Engineer: The target is 2-amino-4-hydroxy-6-hydroxymethyldihydropteridine diphosphokinase from Caldilineae, and the binder is a nanobody.

Target: MQVLITLGSNIDRERNIQRALAELERHPQLRVLAVSPVYITPAIGADGQPSAQPDFANAAVLAETDLDPAALRQTLRAIESAMGRIRTTDKFAARPIDLDLAFYGQEIIEVEGKQLPDPDVLRFPHIAIPLADIAGEWVHPQSGRTLAEIAADLMNRQMENLS

Starting nanobody: QVQLVETGGGSVQAGDSLTLSCAASERIFDSYNFGWYRQVPGKEREPVAALFFVWSMINYADSVEGRFTISRDNAKNTMYLRMSSLKPEDTAVYYCAAFRFSYSGDVTVYWGQGTQVTVSS

Computed backbone of the complex, before any changes:
Amino acid sequence: MQVLITLGSNIDRERNIQRALAELERHPQLRVLAVSPVYITPAIGADGQPSAQPDFANAAVLAETDLDPAALRQTLRAIESAMGRIRTTDKFAARPIDLDLAFYGQEIIEVEGKQLPDPDVLRFPHIAIPLADIAGEWVHPQSGRTLAEIAADLMNRQMENLS
Amino acid sequence: QVQLVETGGGSVQAGDSLTLSCAASERIFDSYNFGWYRQVPGKEREPVAALFFVWSMINYADSVEGRFTISRDNAKNTMYLRMSSLKPEDTAVYYCAAFRFSYSGDVTVYWGQGTQVTVSS
């Protein structure tokens, strides 16, 4: 089964993204097929002022696996947990990485209270853009549009909302 | 704070070409999208063209597609709008903008002061 996984970090973000990618690549039950560029998204308050929150880094991975959705989610949580325990010099107290299952093939399913495909794919450029880099031709089973079209639409909405 | 300065406006005849420039006060091309907008007095500002840093994706308003070209020169920290086959309907104040994604999906924007383009029939 081909799956799409999203990665996010706002603590030592480029290092932690690279560490998470390495953990995914060496995992015996995952075969990493593609990795997106890493995108930096600024932490800007709603009033346009700088935020106290750090900037975010986001990426995506295309992988192949024989794990079912629940087992895959548990695997991603185990990687997150292991990375939280190894930050001995990290000045930030929060978790260093978020790993989320965005797609499990073309299936429309709920796993442990989480919807697949991840609803945030249709809402946020920082989720959709890395996915479109590695799986732009994938058709979203609910919207009927490709990931490339979804990401482009989200970016164009930002342009249109400036008026 | 990012400052944007438009130049290149003026009066021309229908069918002529004109190139607008937008110089930024600091290097921002790696983290900002750019756009050209225009406003006719008494109307809302409308998008004309955008250049997104992601994939260098370009979008044009339907009314200008095929006639206008957005581009940038990263070494000069400058964005351009080449306008050809100009029509009286293109008469407006043209603004450049620099804008970014935010984590929440909100957008922060910096605007230039605008440059007048007048197209006579």

Analyst: Nothing here is measured: the structures are computed, and the effect of each sequence change is inferred from how a structure prediction model rates the interface.

Engineer: Start with N59I, in the binder's CDR2. Both chains are numbered sequentially. What happens?

Analyst: The mutation is strongly disfavored by the calculation, so the start remains the incumbent. The binder's N59 hydrogen-bonds to the target's N156 and packs against N156 and M159. With I59 the model finds no placement it trusts. A likely reason is that isoleucine's side chain is purely hydrocarbon and cannot replace that hydrogen bond.

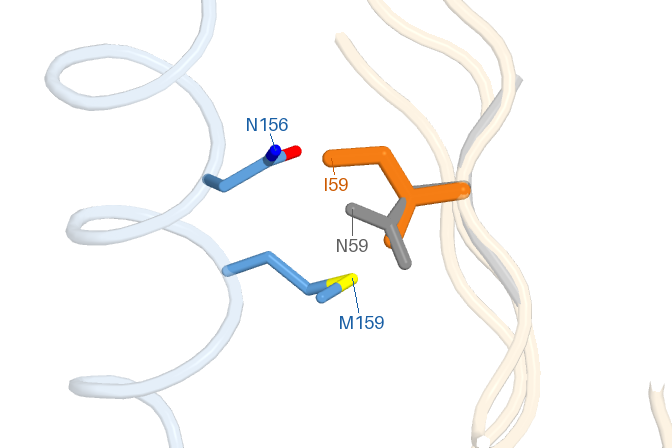
N59I laid onto the earlier design's pose, with the old side chain in gray, the new one in orange and the target's N156 and M159 in blue. Throughout, dashed lines are the polar contacts of just the one model drawn; the text goes by what most predictions agree on, which may be fewer bonds.

Engineer: Next is a double mutant of the start: M57R in CDR2 and F101I in CDR3. How does the pair fare?

Analyst: Its predicted effect is positive, and it becomes the incumbent. M57 packs on the target's A152 and M155; R57 keeps M155 and adds a salt bridge with D133. F101 packs on P125, I129, M155 and Q158, whereas I101 keeps only Q158. The pose also shifts, bringing the binder's W55 against Y39, P125 and H126. The new charge pairing may help, but the two mutations aren't separated.

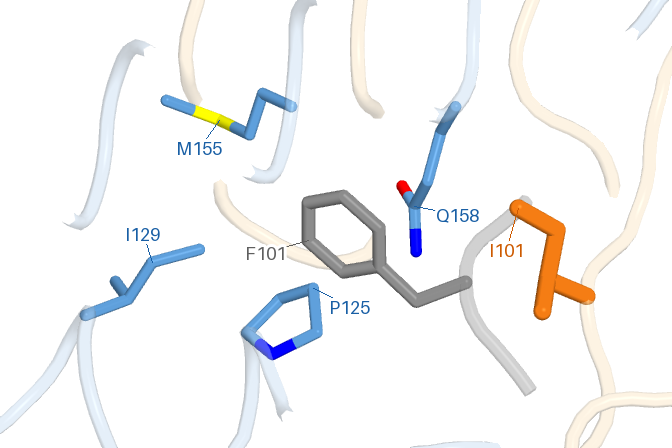
F101I beside the target's P125, I129, M155 and Q158.

Engineer: Back to position 59, now with N59R. Does a long, charged side chain suit the spot?

Analyst: The model considers this mutant more likely to bind, and R59 enters the incumbent. Like N59, it hydrogen-bonds to the target's N156, but it also packs on A152, M155 and M159. Arginine probably gains by combining a polar end with a longer chain that can cover more of the helix surface.

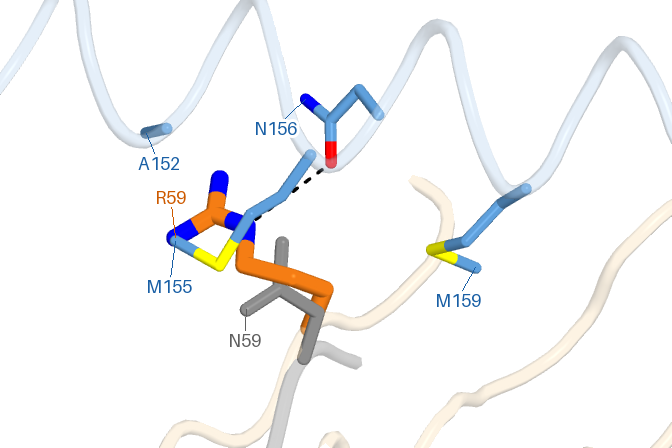
N59R beside the target's A152, M155, N156 and M159.

Engineer: What if both CDR2 arginines become hydrophobic, as R57I and R59W?

Analyst: Predicted affinity decreases sharply, and the incumbent stays. It has R57 paired with the target's D133 and R59 bonded to N156; the double mutant has no confidently modelled interface at all. Losing two positive charges beside an acidic residue is a plausible cause, though the pair can't tell us which loss matters more.

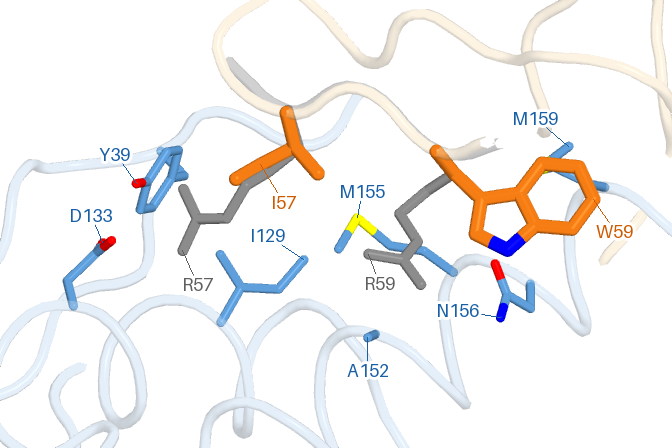
R57I and R59W laid onto the earlier design's pose, near the target's D133, M155, N156 and M159.

Engineer: Now S102G, in CDR3. What does removing that small side chain do?

Analyst: It leaves the prediction essentially unchanged, and the incumbent is kept. S102 only grazes the target's T41, P42 and I44, and G102 does the same. Nearby, the binder's D106 picks up I44 while R100 lets it go. With so little contact at stake, a neutral result is unsurprising.

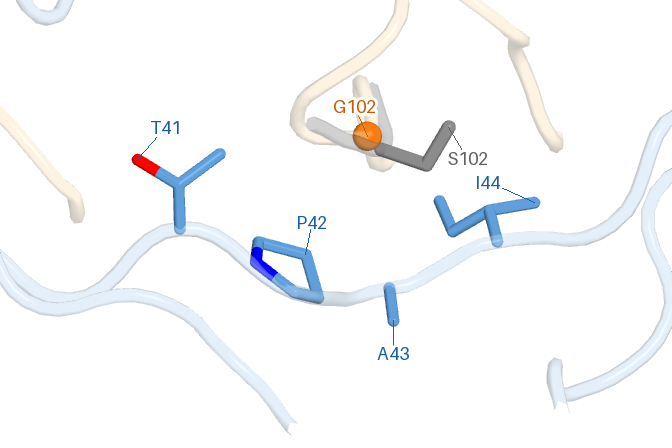
S102G near the target's T41, P42, A43 and I44.

Engineer: And F52L, in CDR2, which swaps an aromatic ring for a smaller hydrophobic group?

Analyst: This one is predicted to destabilize the complex, so F52 stays in the incumbent. F52 packs on the target's M155, Q158 and M159; L52 retains the two methionines but loses Q158. Elsewhere, the binder's R45 loses a backbone hydrogen bond to S163 and P47 loses M159, while W55 gains a hydrogen bond to Q158. Leucine's smaller surface probably fills this patch less well.

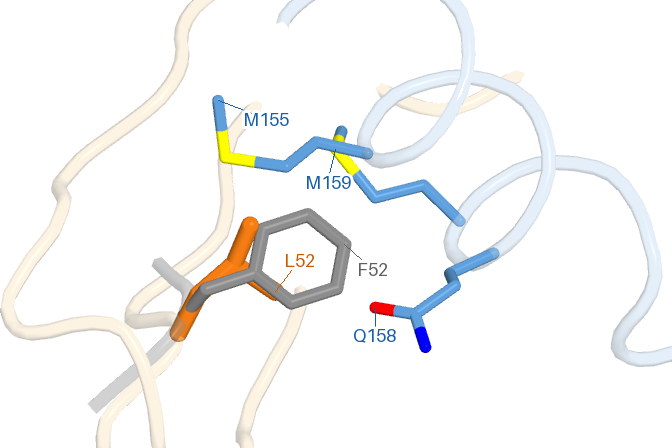
F52L beside the target's M155, Q158 and M159.

Engineer: Take two CDR3 neighbors together, S102I and Y103F. What is the verdict?

Analyst: Much less likely to bind, by the model; the incumbent stands. I102 gains packing on the target's A43 and I44. Y103, however, packs on T41, F56 and H126, hydrogen-bonds to H126 through its side chain, and pairs backbone to backbone with P42. F103 keeps only the packing on F56 and H126. Phenylalanine lacks tyrosine's hydroxyl, which may explain part of the drop, but S102I could contribute too.

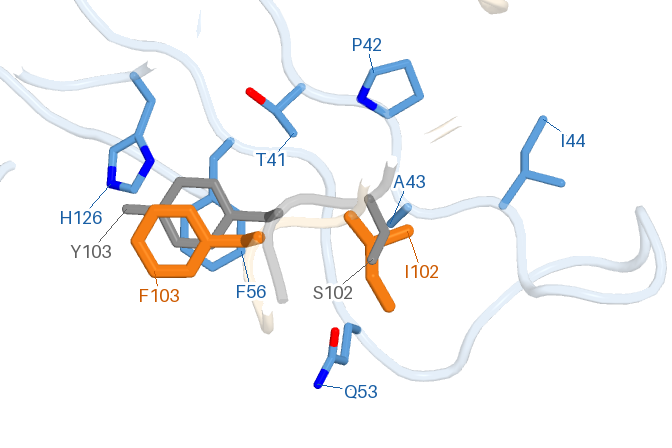
S102I and Y103F near the target's P42, I44, F56 and H126.

Engineer: Then R57M with T108S: one in CDR2, one in CDR3?

Analyst: The predicted effect is strongly negative, and neither mutation is carried forward. M57 packs on the target's A152 and M155 but cannot form the salt bridge with D133. T108's side chain hydrogen-bonds to the backbone of G45 and D47; S108 instead packs on I44. The pose shifts as well, and the binder's F52 loses Q158 and M159. The lost charge pairing is a reasonable suspect, not an isolated cause.

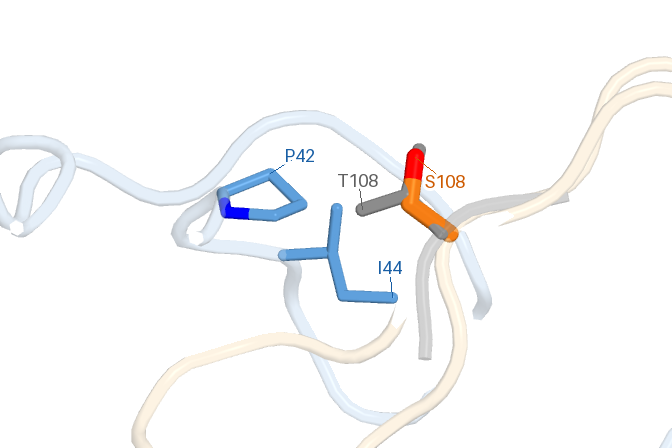
T108S near the target's P42 and I44, with the old binder laid onto the new pose.

Engineer: Consider V107I alone, a slightly larger hydrophobic residue in CDR3.

Analyst: No real change is predicted, so the incumbent keeps V107. V107 packs on the target's L162, and I107 adds N161. Meanwhile the binder's V109 gains L162 and P47 loses E160. The two side chains are close in size and character, which fits the flat result.

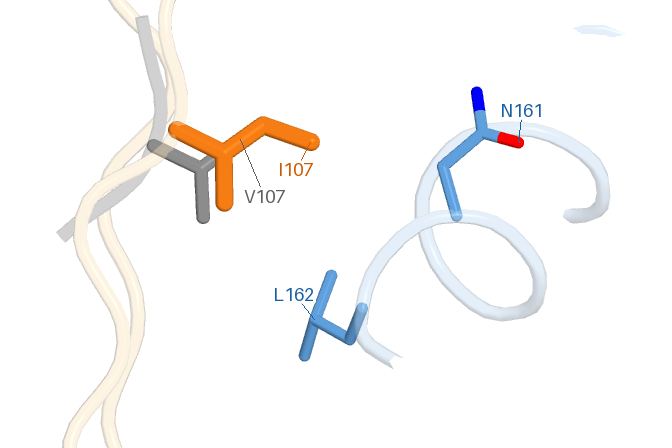
V107I beside the target's N161 and L162.

Engineer: A triple mutant now: A50L in CDR2, plus S102R and Y103T in CDR3?

Analyst: The calculation disfavors it heavily, and the incumbent is unchanged. A50 packs on the target's M159, S102 makes only slight contact, and Y103 has the packing and hydrogen bonds already described. None of the replacements has a trustworthy modelled position. Threonine has no aromatic ring to offer F56 and H126, a likely handicap, but three simultaneous mutations prevent any firm assignment.

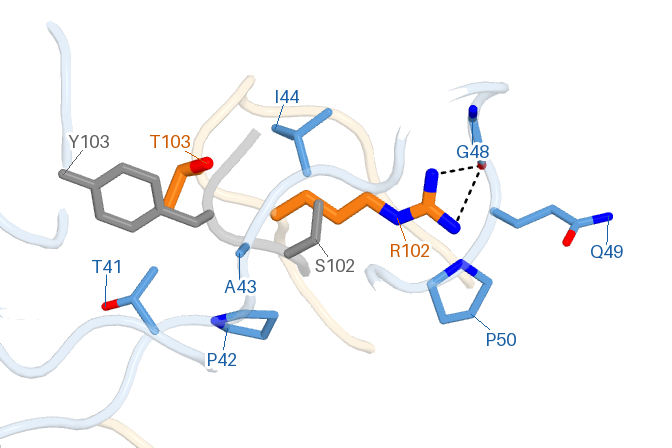
S102R and Y103T near the target's T41, P42, I44 and P50.

Engineer: R59P puts a proline at the CDR2 position we've visited before. Its effect?

Analyst: Predicted affinity falls steeply, and R59 remains. The arginine's hydrogen bond to the target's N156 and its packing on A152, M155 and M159 have no confidently modelled replacement. Proline's short, nonpolar side chain can't supply that hydrogen bond, and here the mutation stands alone, so the loss belongs to position 59.

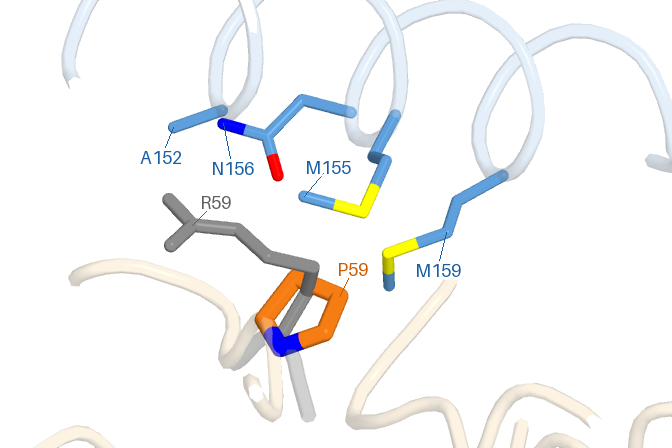
R59P laid onto the earlier design's pose, beside the target's A152, M155, N156 and M159.

Engineer: Another triple: S56H in CDR2, with T108F and V109P in CDR3?

Analyst: The set is predicted to stabilize the complex and becomes the incumbent. S56 and V109 have no steady contact with the target, but H56 packs on Y39 and P109 on L162. F108 gives up T108's hydrogen bonds to the backbone of G45 and D47, packing instead on I44, D47 and G48. The added hydrophobic and aromatic contact may outweigh those bonds; credit stays with the trio.

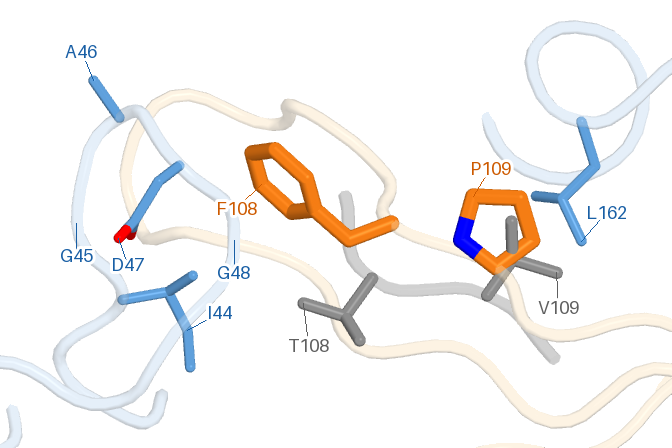
T108F and V109P near the target's I44, D47, G48 and L162.

Engineer: From there, R57V in CDR2 and Y103M in CDR3?

Analyst: The model rates this mutant far less likely to bind, so the incumbent holds. R57 now hydrogen-bonds to the target's Y39 as well as pairing with D133; V57 retains only packing on M155. M103 grazes I44, having lost Y103's contacts with T41, F56 and H126. Both replacements sacrifice polar interactions, a probable but shared explanation.

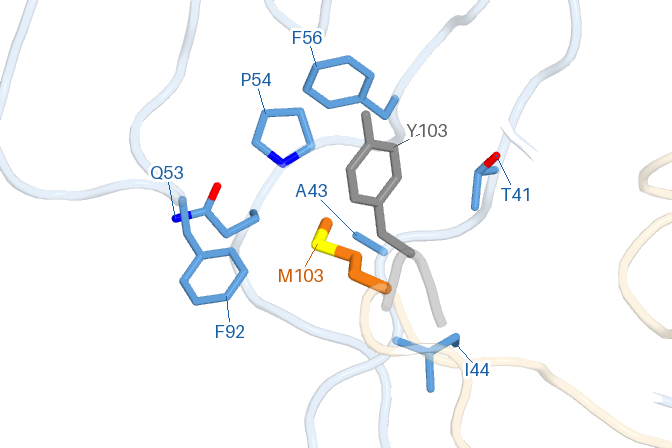
Y103M near the target's T41, I44, F56 and F92.

Engineer: F34I sits in CDR1. Does it matter?

Analyst: Barely, if at all: the prediction is level with the incumbent, which is retained. Neither F34 nor I34 has a steady contact with the target, so the interface offers no reason to expect a difference.

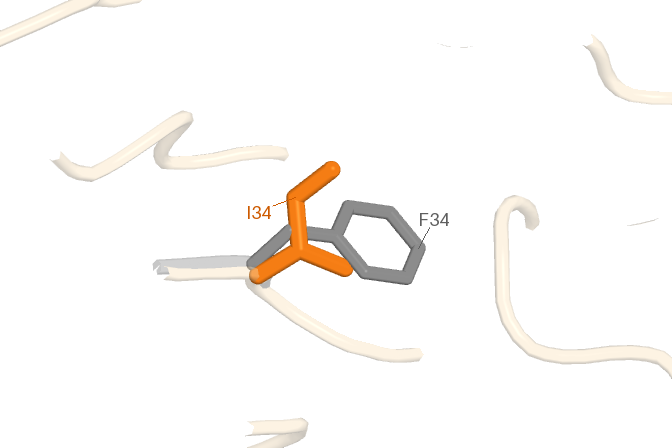
F34I in the binder, with no target residue close enough to be drawn.

Engineer: Position 102 again, this time with a negative charge: S102D?

Analyst: The calculation neither favors nor disfavors it appreciably, and S102 stays. D102 packs on the target's I44, while the binder's R100 loses P50 and F108 loses D47. These small exchanges leave no clear net gain, consistent with a position at the margin of the interface.

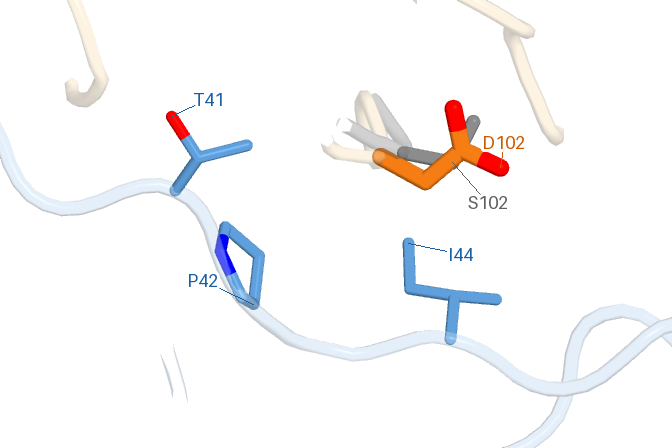
S102D near the target's T41, P42 and I44.

Engineer: Finally, R57K and R59N in CDR2 with F108Y in CDR3?

Analyst: The triple mutant is predicted to destabilize the complex severely, and the incumbent survives. K57 preserves the salt bridge with the target's D133 but not the hydrogen bond to Y39. N59 still bonds to N156 but loses packing on A152 and M155. Y108 keeps I44 and G48 without D47. Reduced reach at 57 and 59 may contribute; the individual shares are unknown.

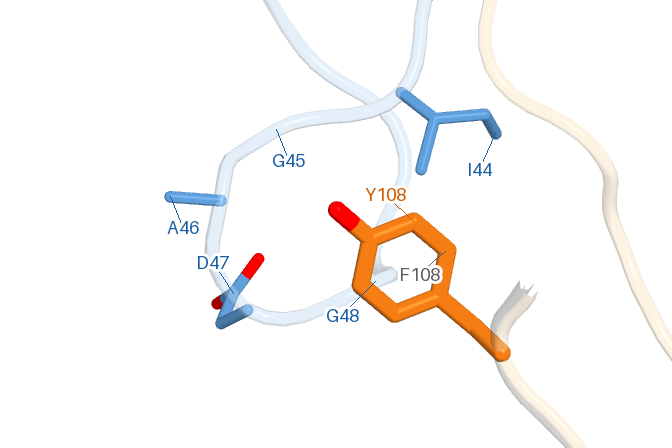
F108Y near the target's I44, D47 and G48.

Engineer: Which design is best overall, then?

Analyst: The incumbent from the S56H, T108F and V109P mutant, which also carries M57R, F101I and N59R. The model favors it over the start by a wide margin.

Final nanobody: QVQLVETGGGSVQAGDSLTLSCAASERIFDSYNFGWYRQVPGKEREPVAALFFVWHRIRYADSVEGRFTISRDNAKNTMYLRMSSLKPEDTAVYYCAAFRISYSGDVFPYWGQGTQVTVSS

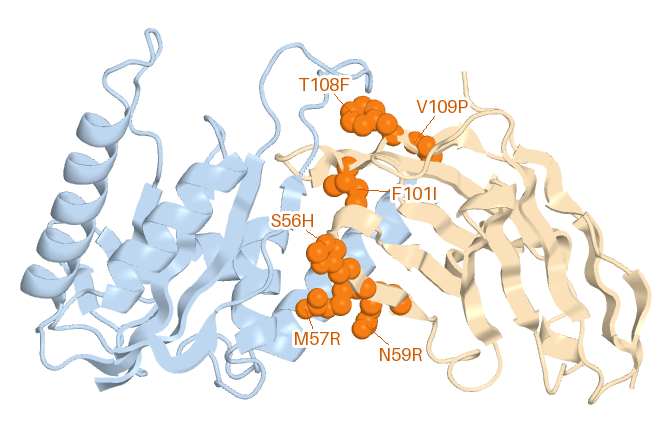
The whole final complex, with the target in pale blue, the binder in pale orange and the side chains that differ from the start as orange spheres.

Engineer: What does this target want from a binder?

Analyst: The predictions favor CDR2 side chains that suit a helical surface both greasy and polar. At 59, the best choice is arginine, which bonds to N156 and covers M155 and M159; isoleucine and proline each fail there alone. At 52, phenylalanine is preferred to leucine against the same methionines. At 57, arginine facing D133 and Y39 is the best supported, though every test there came with other mutations.

In CDR3, the predictions favor keeping Y103, with its ring against F56 and H126 and its hydrogen bonds to H126. Phenylalanine, threonine and methionine all appear in heavily disfavored mutants, but never alone. H56, F108 and P109 work as a set, adding contact with Y39, the I44–G48 loop and L162; their separate values remain unknown, as does that of I101.

Positions 34, 102 and 107 tolerate the single changes tried, so they offer little leverage. What to avoid is trading the CDR2 arginines for purely hydrophobic residues, or giving up Y103's aromatic and polar contacts for packing elsewhere.